Target: glutaredoxin from a Gammaproteobacteria bacterium, bound here by a nanobody numbered sequentially along its chain.

Target sequence: MQTKFKVVVYGTKWCIYCIAARRLLKNKKIKYENIIVSNANKRKELELLSGGKTVPQIFINSKPIGGFDQLLSLEENGFLESMLEKS

Starting design, the first baseline: EVQLVESGGGLVQAGDSLRLSCTASGRTSSIYSTAWFRQAPGKEREFVSVIDPRIDVTDYADSVRGRFSISADSAKNTVYLQMNSLKPEDTAVYYCAVSESRGTLSSVDEDEYDHWGQGTQVTVSS

Predicted structure:
């Protein structure tokens, strides 16, 4: 995974939890890259990279953290900012 | 066990408004999202709208965006679909459906929903 963003969100066009993840990041003023997985081959590649079969799949500093529930948990427990500061 | 009952359907004229209700009973704490689908005669069932009220996120099919509004009253275990500026092409049986999971590939895919109601008829005459 190569990106200039600390946070990368992989998703599909028709996914409300992808919308929810992007809204959370926007509200926290966290810049992110949004990548739409458009076909079954790209979804399979994402599963291999992330370890998960669903969307969204969220990467922080090139490490998969899981989906929306995991992102929400990081924010609710106050760990999201500290995770972003690590490099 | 989750049971869903739709209500509020009827016969209206083009331009009218109608509000549908979807009331859940049983193990309602397991529900994350509620969607509306519709099926016109001779057509495949299609996605209309979806909400996850715990995080206040919604989406709509392009054909209804700006005219339909989805909302929830969690105290009543009820999700509403407010349908404004109705058109004859909105004529369909409207179904609500719920998902017990937030791990989805597509909110528009019927296979992502675990329980379905029996439907309520909406007829829009010109």

Both the complexes and the verdicts below are computed: structures are predicted, then scored at the binding interface, and nothing has been measured.

## Design 1: positions 52 and 102

Q: Two swaps are made in the binder: aspartate 52 to histidine in CDR2, and arginine 102 to glycine in CDR3. In the baseline, Asp52 hydrogen-bonds to the target's Tyr17 and rests against it. Arg102 also lies on Tyr17 and forms a salt bridge with the target's Asp69. Does the pair help?

A: No. It is far less likely to bind, by the model, and the baseline stays. The prediction no longer settles on a dependable complex, so no new contacts can be read. Glycine has no side chain with which to keep the salt bridge, which may be part of the loss, but the two swaps can't be separated.

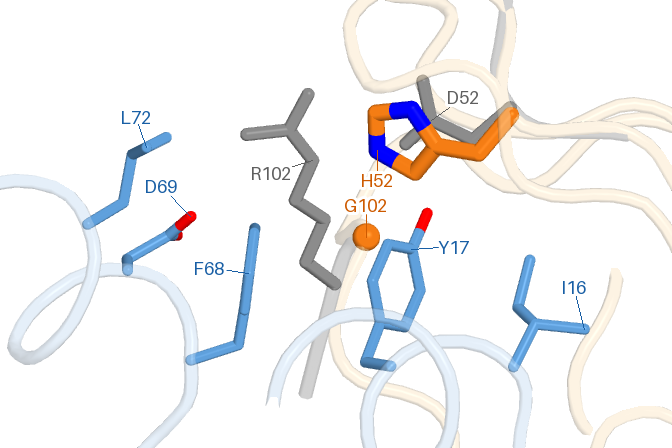
Arginine 102 to glycine and aspartate 52 to histidine, with the old side chains gray, the new ones orange and target residues including Tyr17, Phe68 and Asp69 blue; the variant is laid onto the earlier design's pose. Here and below, any dashes link polar atoms that lie close in one sampled model; the text counts only contacts that most of the models share.

## Design 2: positions 107 and 108

Q: Both swaps fall in CDR3: serine 107 to isoleucine and valine 108 to isoleucine. Ser107 pairs backbone to backbone with the target's Trp14, and its side chain hydrogen-bonds to the backbone of Ile16. Val108 sits against Trp14. What follows from two larger, greasier side chains?

A: This design is predicted to bind better and becomes the baseline. Ile107 keeps the backbone pairing and now lies against Trp14, Ile16 and Ile19, while Ile108 stays on Trp14. The binder also shifts its pose, and Asp52 trades its Tyr17 contacts for Ile16. A likely reason is that a nonpolar side chain suits this nonpolar patch better than serine does, though the swaps came together.

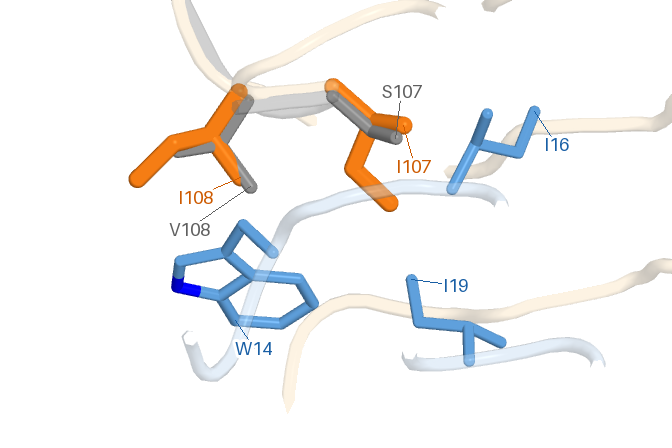
Serine 107 to isoleucine and valine 108 to isoleucine near the target's Trp14, Ile16 and Ile19, with the old binder laid onto the new pose.

## Design 3: positions 58 and 105

Q: Threonine 58 to serine in CDR2 is combined with leucine 105 to aspartate in CDR3. Thr58 hydrogen-bonds to the target's Arg23. Leu105 only grazes Thr12, Trp14 and Cys15. Can the baseline absorb both?

A: It can't, according to the prediction: the design scores far below the baseline, which is kept. No reliable placement of the binder emerges, so there are no new contacts to weigh. Serine keeps threonine's hydroxyl, whereas aspartate puts a negative charge where a nonpolar side chain was. That makes position 105 the likelier culprit, but this is only an inference.

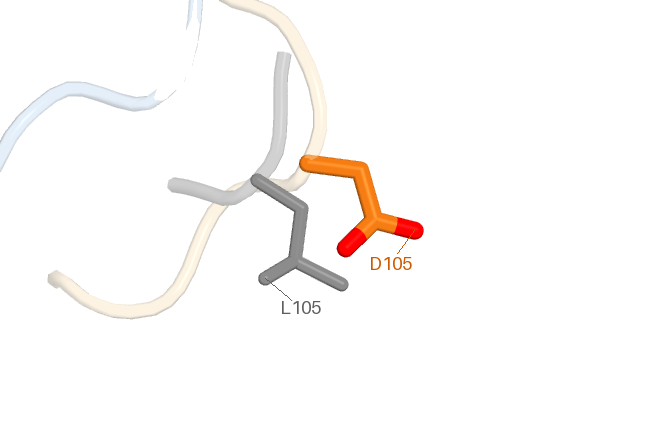
Leucine 105 to aspartate, with the variant laid onto the earlier design's pose and no target residue close enough to be drawn.

## Design 4: positions 105 and 107

Q: Now leucine 105 goes to serine and isoleucine 107 to asparagine, both in CDR3. Leu105 still has only light contact with the target's Thr12, Trp14 and Cys15. Ile107 pairs with the backbone of Trp14 and covers Trp14, Ile16 and Ile19. How do two polar replacements fare?

A: They are predicted to bind far worse, and the baseline is unchanged. Again the model finds no trustworthy complex. Both swaps replace a nonpolar side chain with a polar one, which probably suits the greasy surface around Ile16 and Ile19 poorly. Which of them matters more is left open.

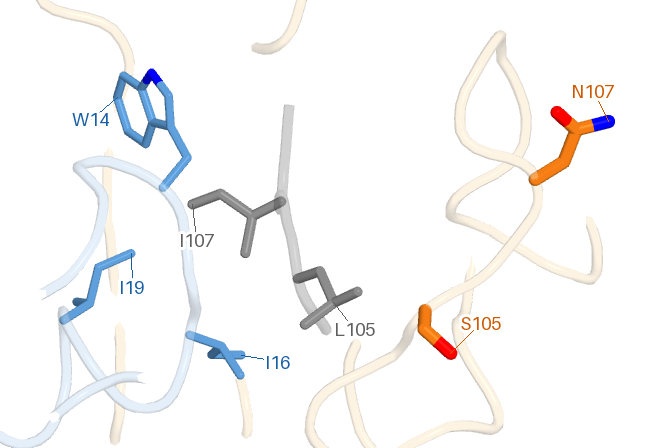
Isoleucine 107 to asparagine and leucine 105 to serine near the target's Trp14, Ile16 and Ile19, with the variant laid onto the earlier design's pose.

## Design 5: positions 52 and 104

Q: Aspartate 52 to serine in CDR2 joins threonine 104 to asparagine in CDR3. Asp52 now leans on the target's Ile16. Thr104 pairs backbone to backbone with Ile16 and also touches its side chain. Is the exchange worthwhile?

A: Yes, by the model: this design scores above the baseline and replaces it. Ser52 makes only slight contact with Ile16. Asn104 gives up the backbone pairing, but its side chain hydrogen-bonds to the backbone of Ile16, Tyr17 and Val55, and it rests on Cys15 and Tyr17. Elsewhere, the binder's Tyr32 gains a hydrogen bond to Tyr17, and Leu105 now pairs with the backbone of Ile16. Asparagine's polar amide probably helps by meeting exposed backbone, though removing the charge at 52 could contribute too.

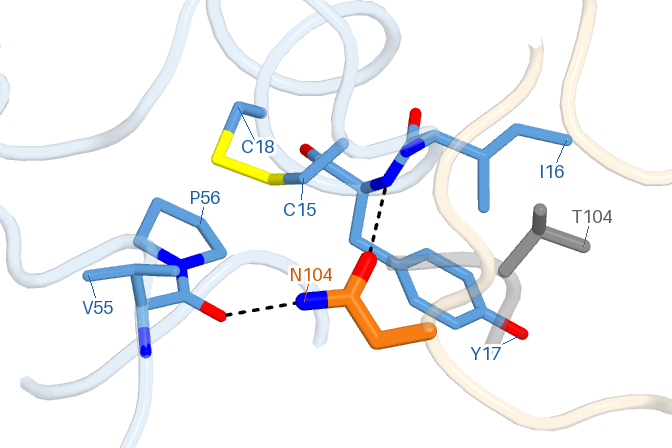
Threonine 104 to asparagine beside target residues including Ile16, Tyr17 and Val55.

## Design 6: positions 104 and 106

Q: Asparagine 104 to isoleucine and serine 106 to tryptophan are neighbors in CDR3. Asn104 holds the three target backbone hydrogen bonds just described, while Ser106 merely brushes Trp14 and Cys15. Would more nonpolar surface pay off here?

A: The model says clearly not. The design is far less likely to bind, and the baseline holds. Ile104 pairs with the backbone of Ile16 and lies against it, and Trp106 reaches Trp14. In exchange, Asn104's side-chain hydrogen bonds disappear, as do Leu105's contacts with Ile16 and the Tyr32 bond to Tyr17. Isoleucine's side chain can't hydrogen-bond, a plausible cost, but bulky Trp106 may share the blame.

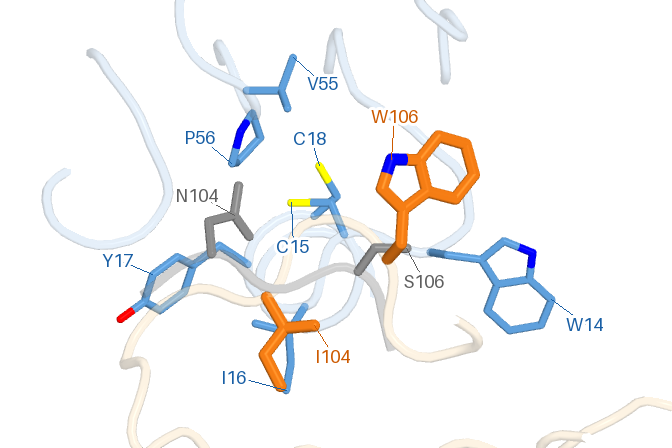
Asparagine 104 to isoleucine and serine 106 to tryptophan, with target residues including Trp14, Ile16, Tyr17 and Val55.

## Design 7: positions 55 and 103

Q: Isoleucine 55 to phenylalanine in CDR2 comes with glycine 103 to serine in CDR3. Ile55 covers the target's Ile16, Tyr17 and Phe68. Gly103 lightly touches Ile16 and Tyr17. Does an aromatic ring do better at 55?

A: The pair is predicted to bind worse, so the baseline stands. Phe55 keeps Ile16 and Tyr17 but loses Phe68, and Ser103 touches what glycine did. The Tyr32 hydrogen bond to Tyr17 and Asp59's contact with Ile19 also go. The larger, flatter ring may fill this spot less well than isoleucine, although serine 103 can't be ruled out as a cause.

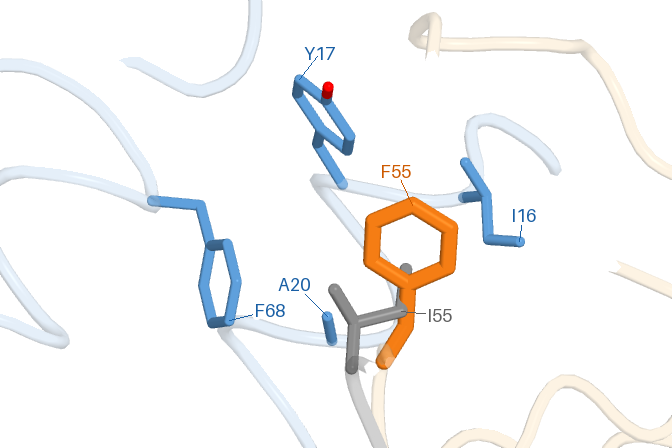
Isoleucine 55 to phenylalanine near the target's Ile16, Tyr17, Ala20 and Phe68.

## Design 8: positions 57 and 106

Q: Valine 57 to leucine in CDR2 is paired with serine 106 to lysine in CDR3. Val57 nestles against Ile16, Ile19 and Ala20 on the target, and Ser106 barely meets Trp14 and Cys15. Is one extra carbon at 57 harmless?

A: Not in this combination, which scores far below the baseline and is set aside. Leu57 retains Ile16 and Ala20 but not Ile19, and Lys106 lightly touches Lys53 and Thr54. The pose moves, costing Ile55 its contacts with Ile16 and Phe68. Lysine 106 brings a positive charge close to the target's Lys53, which may be unfavorable, while the added size at 57 is an equally possible cause.

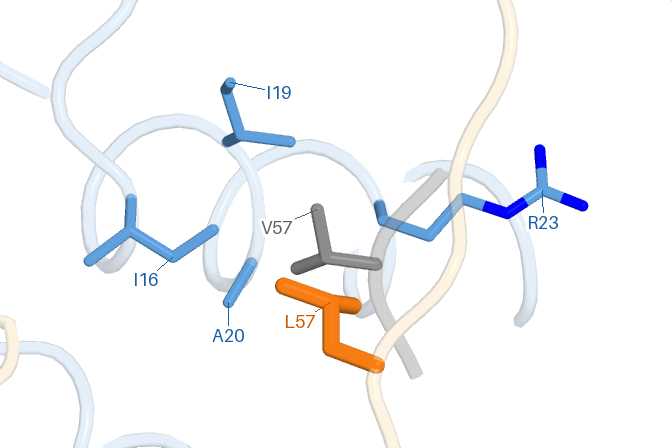
Valine 57 to leucine near the target's Ile16, Ile19, Ala20 and Arg23.

## Design 9: positions 33 and 106

Q: Serine 33 to proline in CDR1 is tried with serine 106 to valine in CDR3. Ser33 has a faint contact with the target's Ile16, and Ser106 has equally faint ones with Trp14 and Cys15. What should two peripheral swaps do?

A: Very little: the design scores level with the baseline, which is retained. Pro33 now lies against Ile16, while Val106 just reaches Trp14. The Tyr32 hydrogen bond to Tyr17 is lost. The gain and the loss may offset each other, but the contacts don't settle it.

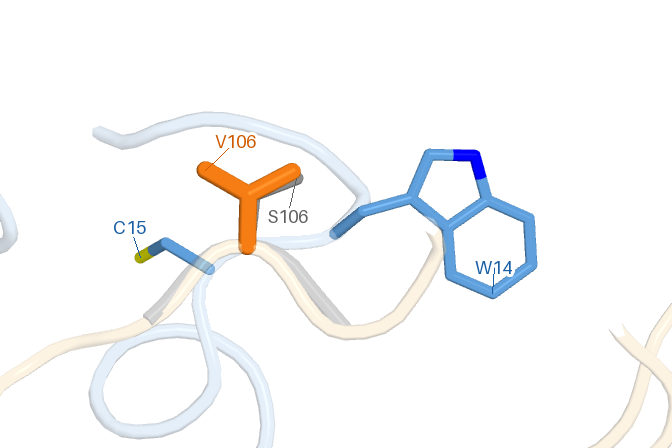
Serine 106 to valine near the target's Trp14 and Cys15.

## Design 10: positions 56 and 106

Q: Aspartate 56 to tyrosine in CDR2 accompanies serine 106 to glutamate in CDR3. Asp56 hydrogen-bonds to the target's Arg23 through its backbone, and Ser106 keeps its weak touch on Trp14 and Cys15. Does either change matter?

A: Together they leave the prediction essentially unchanged, and the baseline remains. Tyr56 only skims Arg23, without the hydrogen bond. Glu106 hydrogen-bonds to Thr12 and sits on Cys15, and the Tyr32 bond to Tyr17 is gone. New polar contact at 106 may make up for the losses, though the pair doesn't show this directly.

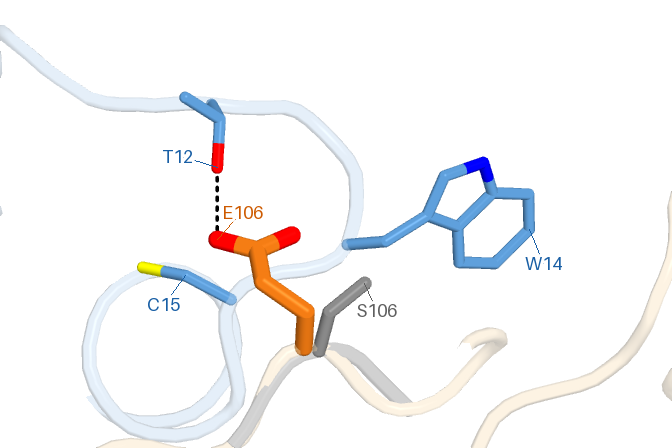
Serine 106 to glutamate near the target's Thr12, Trp14 and Cys15.

## Design 11: positions 105 and 106

Q: Leucine 105 to methionine and serine 106 to asparagine sit side by side in CDR3. Leu105 pairs with the backbone of the target's Ile16 and rests on its side chain. Ser106 has only its slight contact with Trp14 and Cys15. Can such modest swaps register?

A: They do. The design is more likely to bind, by the model, and becomes the baseline. Met105 reproduces both of leucine's contacts with Ile16, and Asn106 just touches Trp14. The Tyr32 hydrogen bond to Tyr17 is lost. The listed contacts therefore don't explain the gain; they show only that methionine, also nonpolar, can take leucine's place.

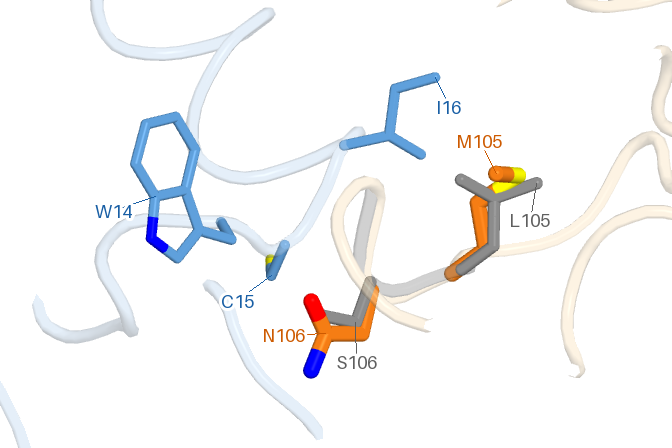
Leucine 105 to methionine and serine 106 to asparagine near the target's Trp14, Cys15 and Ile16.

## Design 12: positions 59 and 103

Q: Aspartate 59 to phenylalanine, at the end of CDR2, is joined by glycine 103 to leucine in CDR3. Asp59 lies against the target's Ile19, and Gly103 lightly touches Ile16 and Tyr17. Do two nonpolar side chains extend the greasy contact?

A: In part, yet the design is predicted to bind far worse, and the baseline stays. Phe59 covers Trp14 as well as Ile19, but Leu103 finds no lasting partner. Asn104's side chain loses its hydrogen bond to the backbone of Ile16, and the binder's Asp62 loses its salt bridge with Lys13. Those polar losses may outweigh the added ring contact.

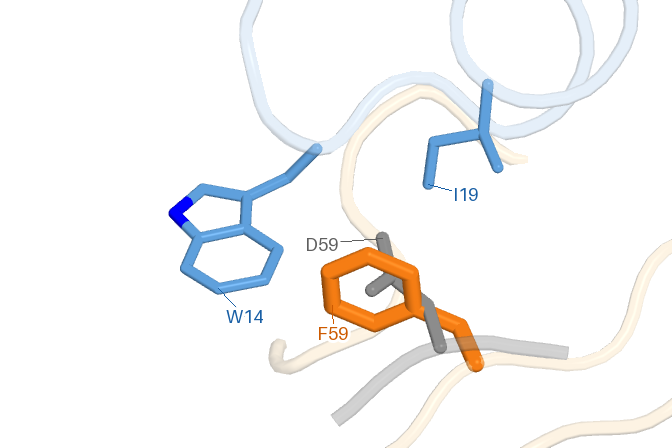
Aspartate 59 to phenylalanine near the target's Trp14 and Ile19.

## Design 13: positions 103 and 107

Q: Glycine 103 to leucine returns, this time with isoleucine 107 to valine. Gly103 still makes light contact with the target's Ile16 and Tyr17. Ile107 pairs with Trp14's backbone and covers Trp14, Ile16 and Ile19. Is the smaller valine enough?

A: The design scores below the baseline, which is kept. Val107 retains every listed contact of isoleucine, while Leu103 again has no stable one. Asn104 loses its side-chain hydrogen bonds to the backbone of Ile16 and Tyr17. Leucine's bulk beside Asn104 may disturb them, but valine's smaller size could also cost something.

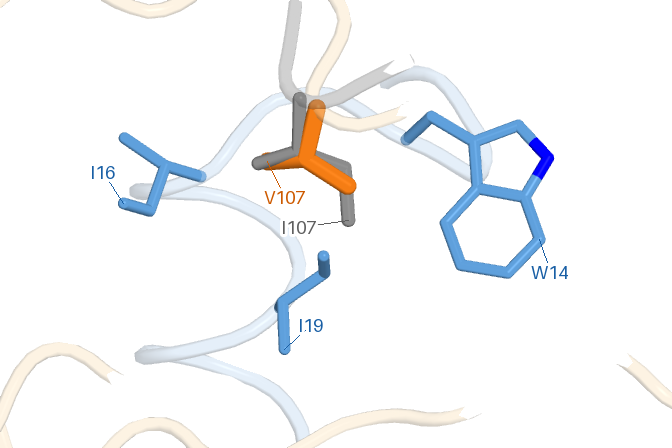
Isoleucine 107 to valine near the target's Trp14, Ile16 and Ile19.

## Design 14: positions 57 and 102

Q: Valine 57 to proline in CDR2 is combined with arginine 102 to lysine in CDR3. Val57 covers Ile16, Ile19 and Ala20 of the target. Arg102 now hydrogen-bonds to Tyr17 through its backbone. Which contacts survive?

A: Too few, it seems: the design is less likely to bind, by the model, and the baseline holds. Pro57 touches only Ala20, whereas Lys102 keeps the backbone hydrogen bond, and Thr58 gains one to Arg23. The lost nonpolar contact at 57 is the more visible change, so it is the likelier reason, without being proven.

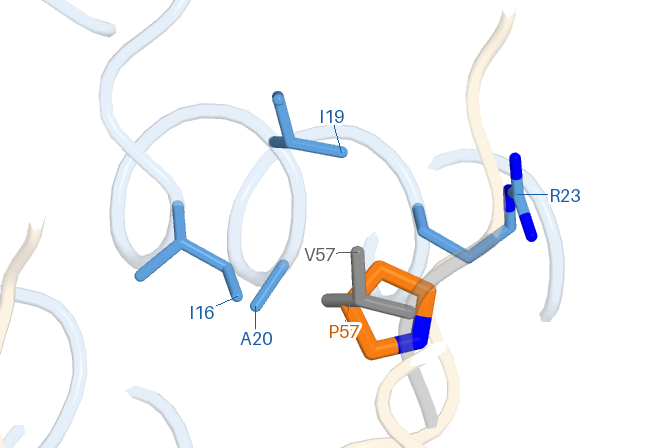
Valine 57 to proline near the target's Ile16, Ile19, Ala20 and Arg23.

## Design 15: positions 104 and 107

Q: Asparagine 104 to threonine and isoleucine 107 to serine bring back two residues of the starting design. Asn104's side chain hydrogen-bonds to the target backbone at Ile16, Tyr17 and Val55, and Ile107 covers Trp14, Ile16 and Ile19. What does the reversal cost?

A: A great deal: the design scores far below the baseline, which stays. Thr104 pairs with the backbone of Ile16 and touches its side chain. Ser107 keeps its pairing with Trp14 and adds a side-chain hydrogen bond to that residue's backbone, but leaves Ile16 and Ile19 uncovered. Losing nonpolar cover at 107 and amide hydrogen bonds at 104 both plausibly hurt.

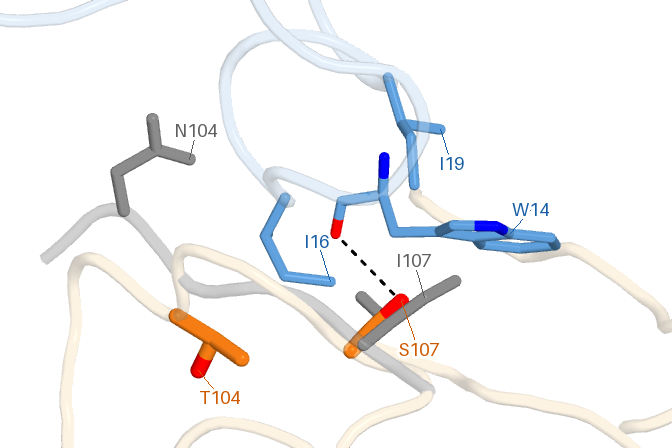
Asparagine 104 to threonine and isoleucine 107 to serine near the target's Trp14, Ile16 and Ile19, with the old binder laid onto the new pose.

## Design 16: positions 104 and 107

Q: The same two CDR3 positions change again: asparagine 104 to aspartate and isoleucine 107 to tyrosine. The old residues hold the contacts described in the previous design. Can a charge and a large aromatic ring replace them?

A: The prediction is far worse, and the baseline is untouched. Tyr107 keeps all of isoleucine's contacts and adds Cys15. Asp104 rests on Thr54 and Val55 but has none of asparagine's hydrogen bonds. Tyr32 regains Tyr17, while Asp62 loses its salt bridge with Lys13. Since contact at 107 is preserved, the charge at 104 is a reasonable suspect, though tyrosine's bulk may also matter.

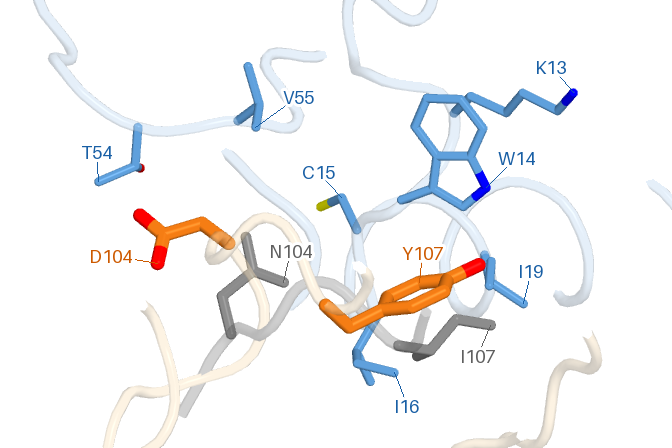
Isoleucine 107 to tyrosine and asparagine 104 to aspartate, with target residues including Trp14, Ile16, Ile19, Thr54 and Val55.

## Design 17: positions 105 and 107

Q: Methionine 105 to serine and isoleucine 107 to serine trim two nonpolar side chains in CDR3. Met105 pairs with the backbone of the target's Ile16 and rests on it, and Ile107 has its usual place over Trp14, Ile16 and Ile19. Does the backbone pairing suffice?

A: Apparently not. The design is predicted to bind far worse, and the model offers no complex worth reading for contacts. Small polar side chains probably can't replace the nonpolar cover lost here, but the share of each position is unknown.

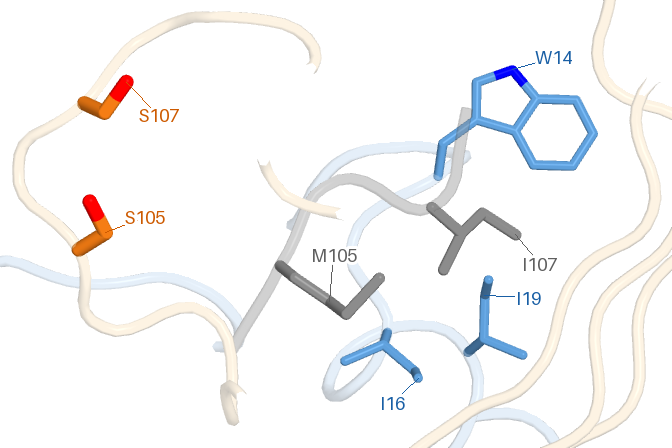
Methionine 105 to serine and isoleucine 107 to serine near the target's Trp14, Ile16 and Ile19, with the variant laid onto the earlier design's pose.

## The best design and what the target wants

The overall best is design 11, predicted to bind far better than the starting design. It carries serine 52, asparagine 104, methionine 105, asparagine 106, isoleucine 107 and isoleucine 108.

Final sequence: EVQLVESGGGLVQAGDSLRLSCTASGRTSSIYSTAWFRQAPGKEREFVSVISPRIDVTDYADSVRGRFSISADSAKNTVYLQMNSLKPEDTAVYYCAVSESRGNMNIIDEDEYDHWGQGTQVTVSS

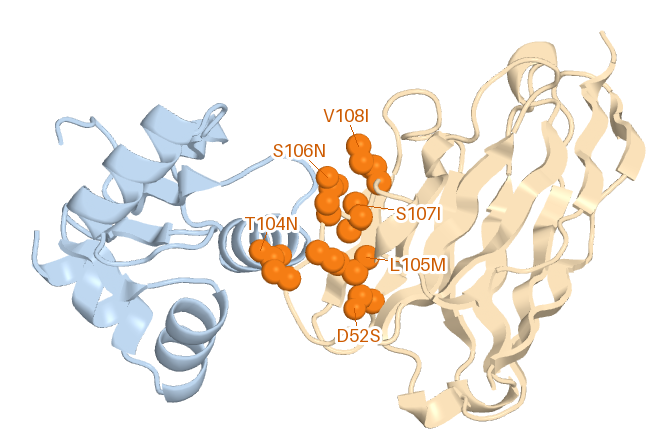
The whole final complex, with the target pale blue, the binder pale orange and the side chains that differ from the start shown as orange spheres.

The predictions favor a nonpolar binder surface over the target's Trp14, Ile16, Ile19 and Ala20, edged by polar groups that meet its backbone. At 107, isoleucine fits best among the residues tried: serine, asparagine and tyrosine appear in designs that fall far behind, and valine in one that falls behind less. Position 105 wants a nonpolar side chain, leucine or methionine; serine and aspartate go with collapsed predictions. In CDR2, isoleucine 55 and valine 57 are worth keeping, since phenylalanine at 55 and leucine or proline at 57 come with losses.

Position 104 favors asparagine, whose side chain reaches the target backbone at Ile16, Tyr17 and Val55. Threonine, isoleucine and aspartate there all accompany large drops. Glycine 103 is best left small, and aspartate 59 and arginine 102 left alone. Position 52 accepts serine, while histidine appears only in a failed pair. Position 106 is more forgiving: valine and glutamate are neutral in their pairs and asparagine belongs to the best design, but tryptophan and lysine sit in poor ones.

Two contacts look dispensable. The Tyr32 hydrogen bond to Tyr17 is absent from the best design, and losing the one from position 56 to Arg23 coincides with no net change.

What to avoid, then, is polar or charged replacement at 105 and 107, and loss of the amide at 104. Every design changed two positions at once, so these are leanings of the model, not isolated effects.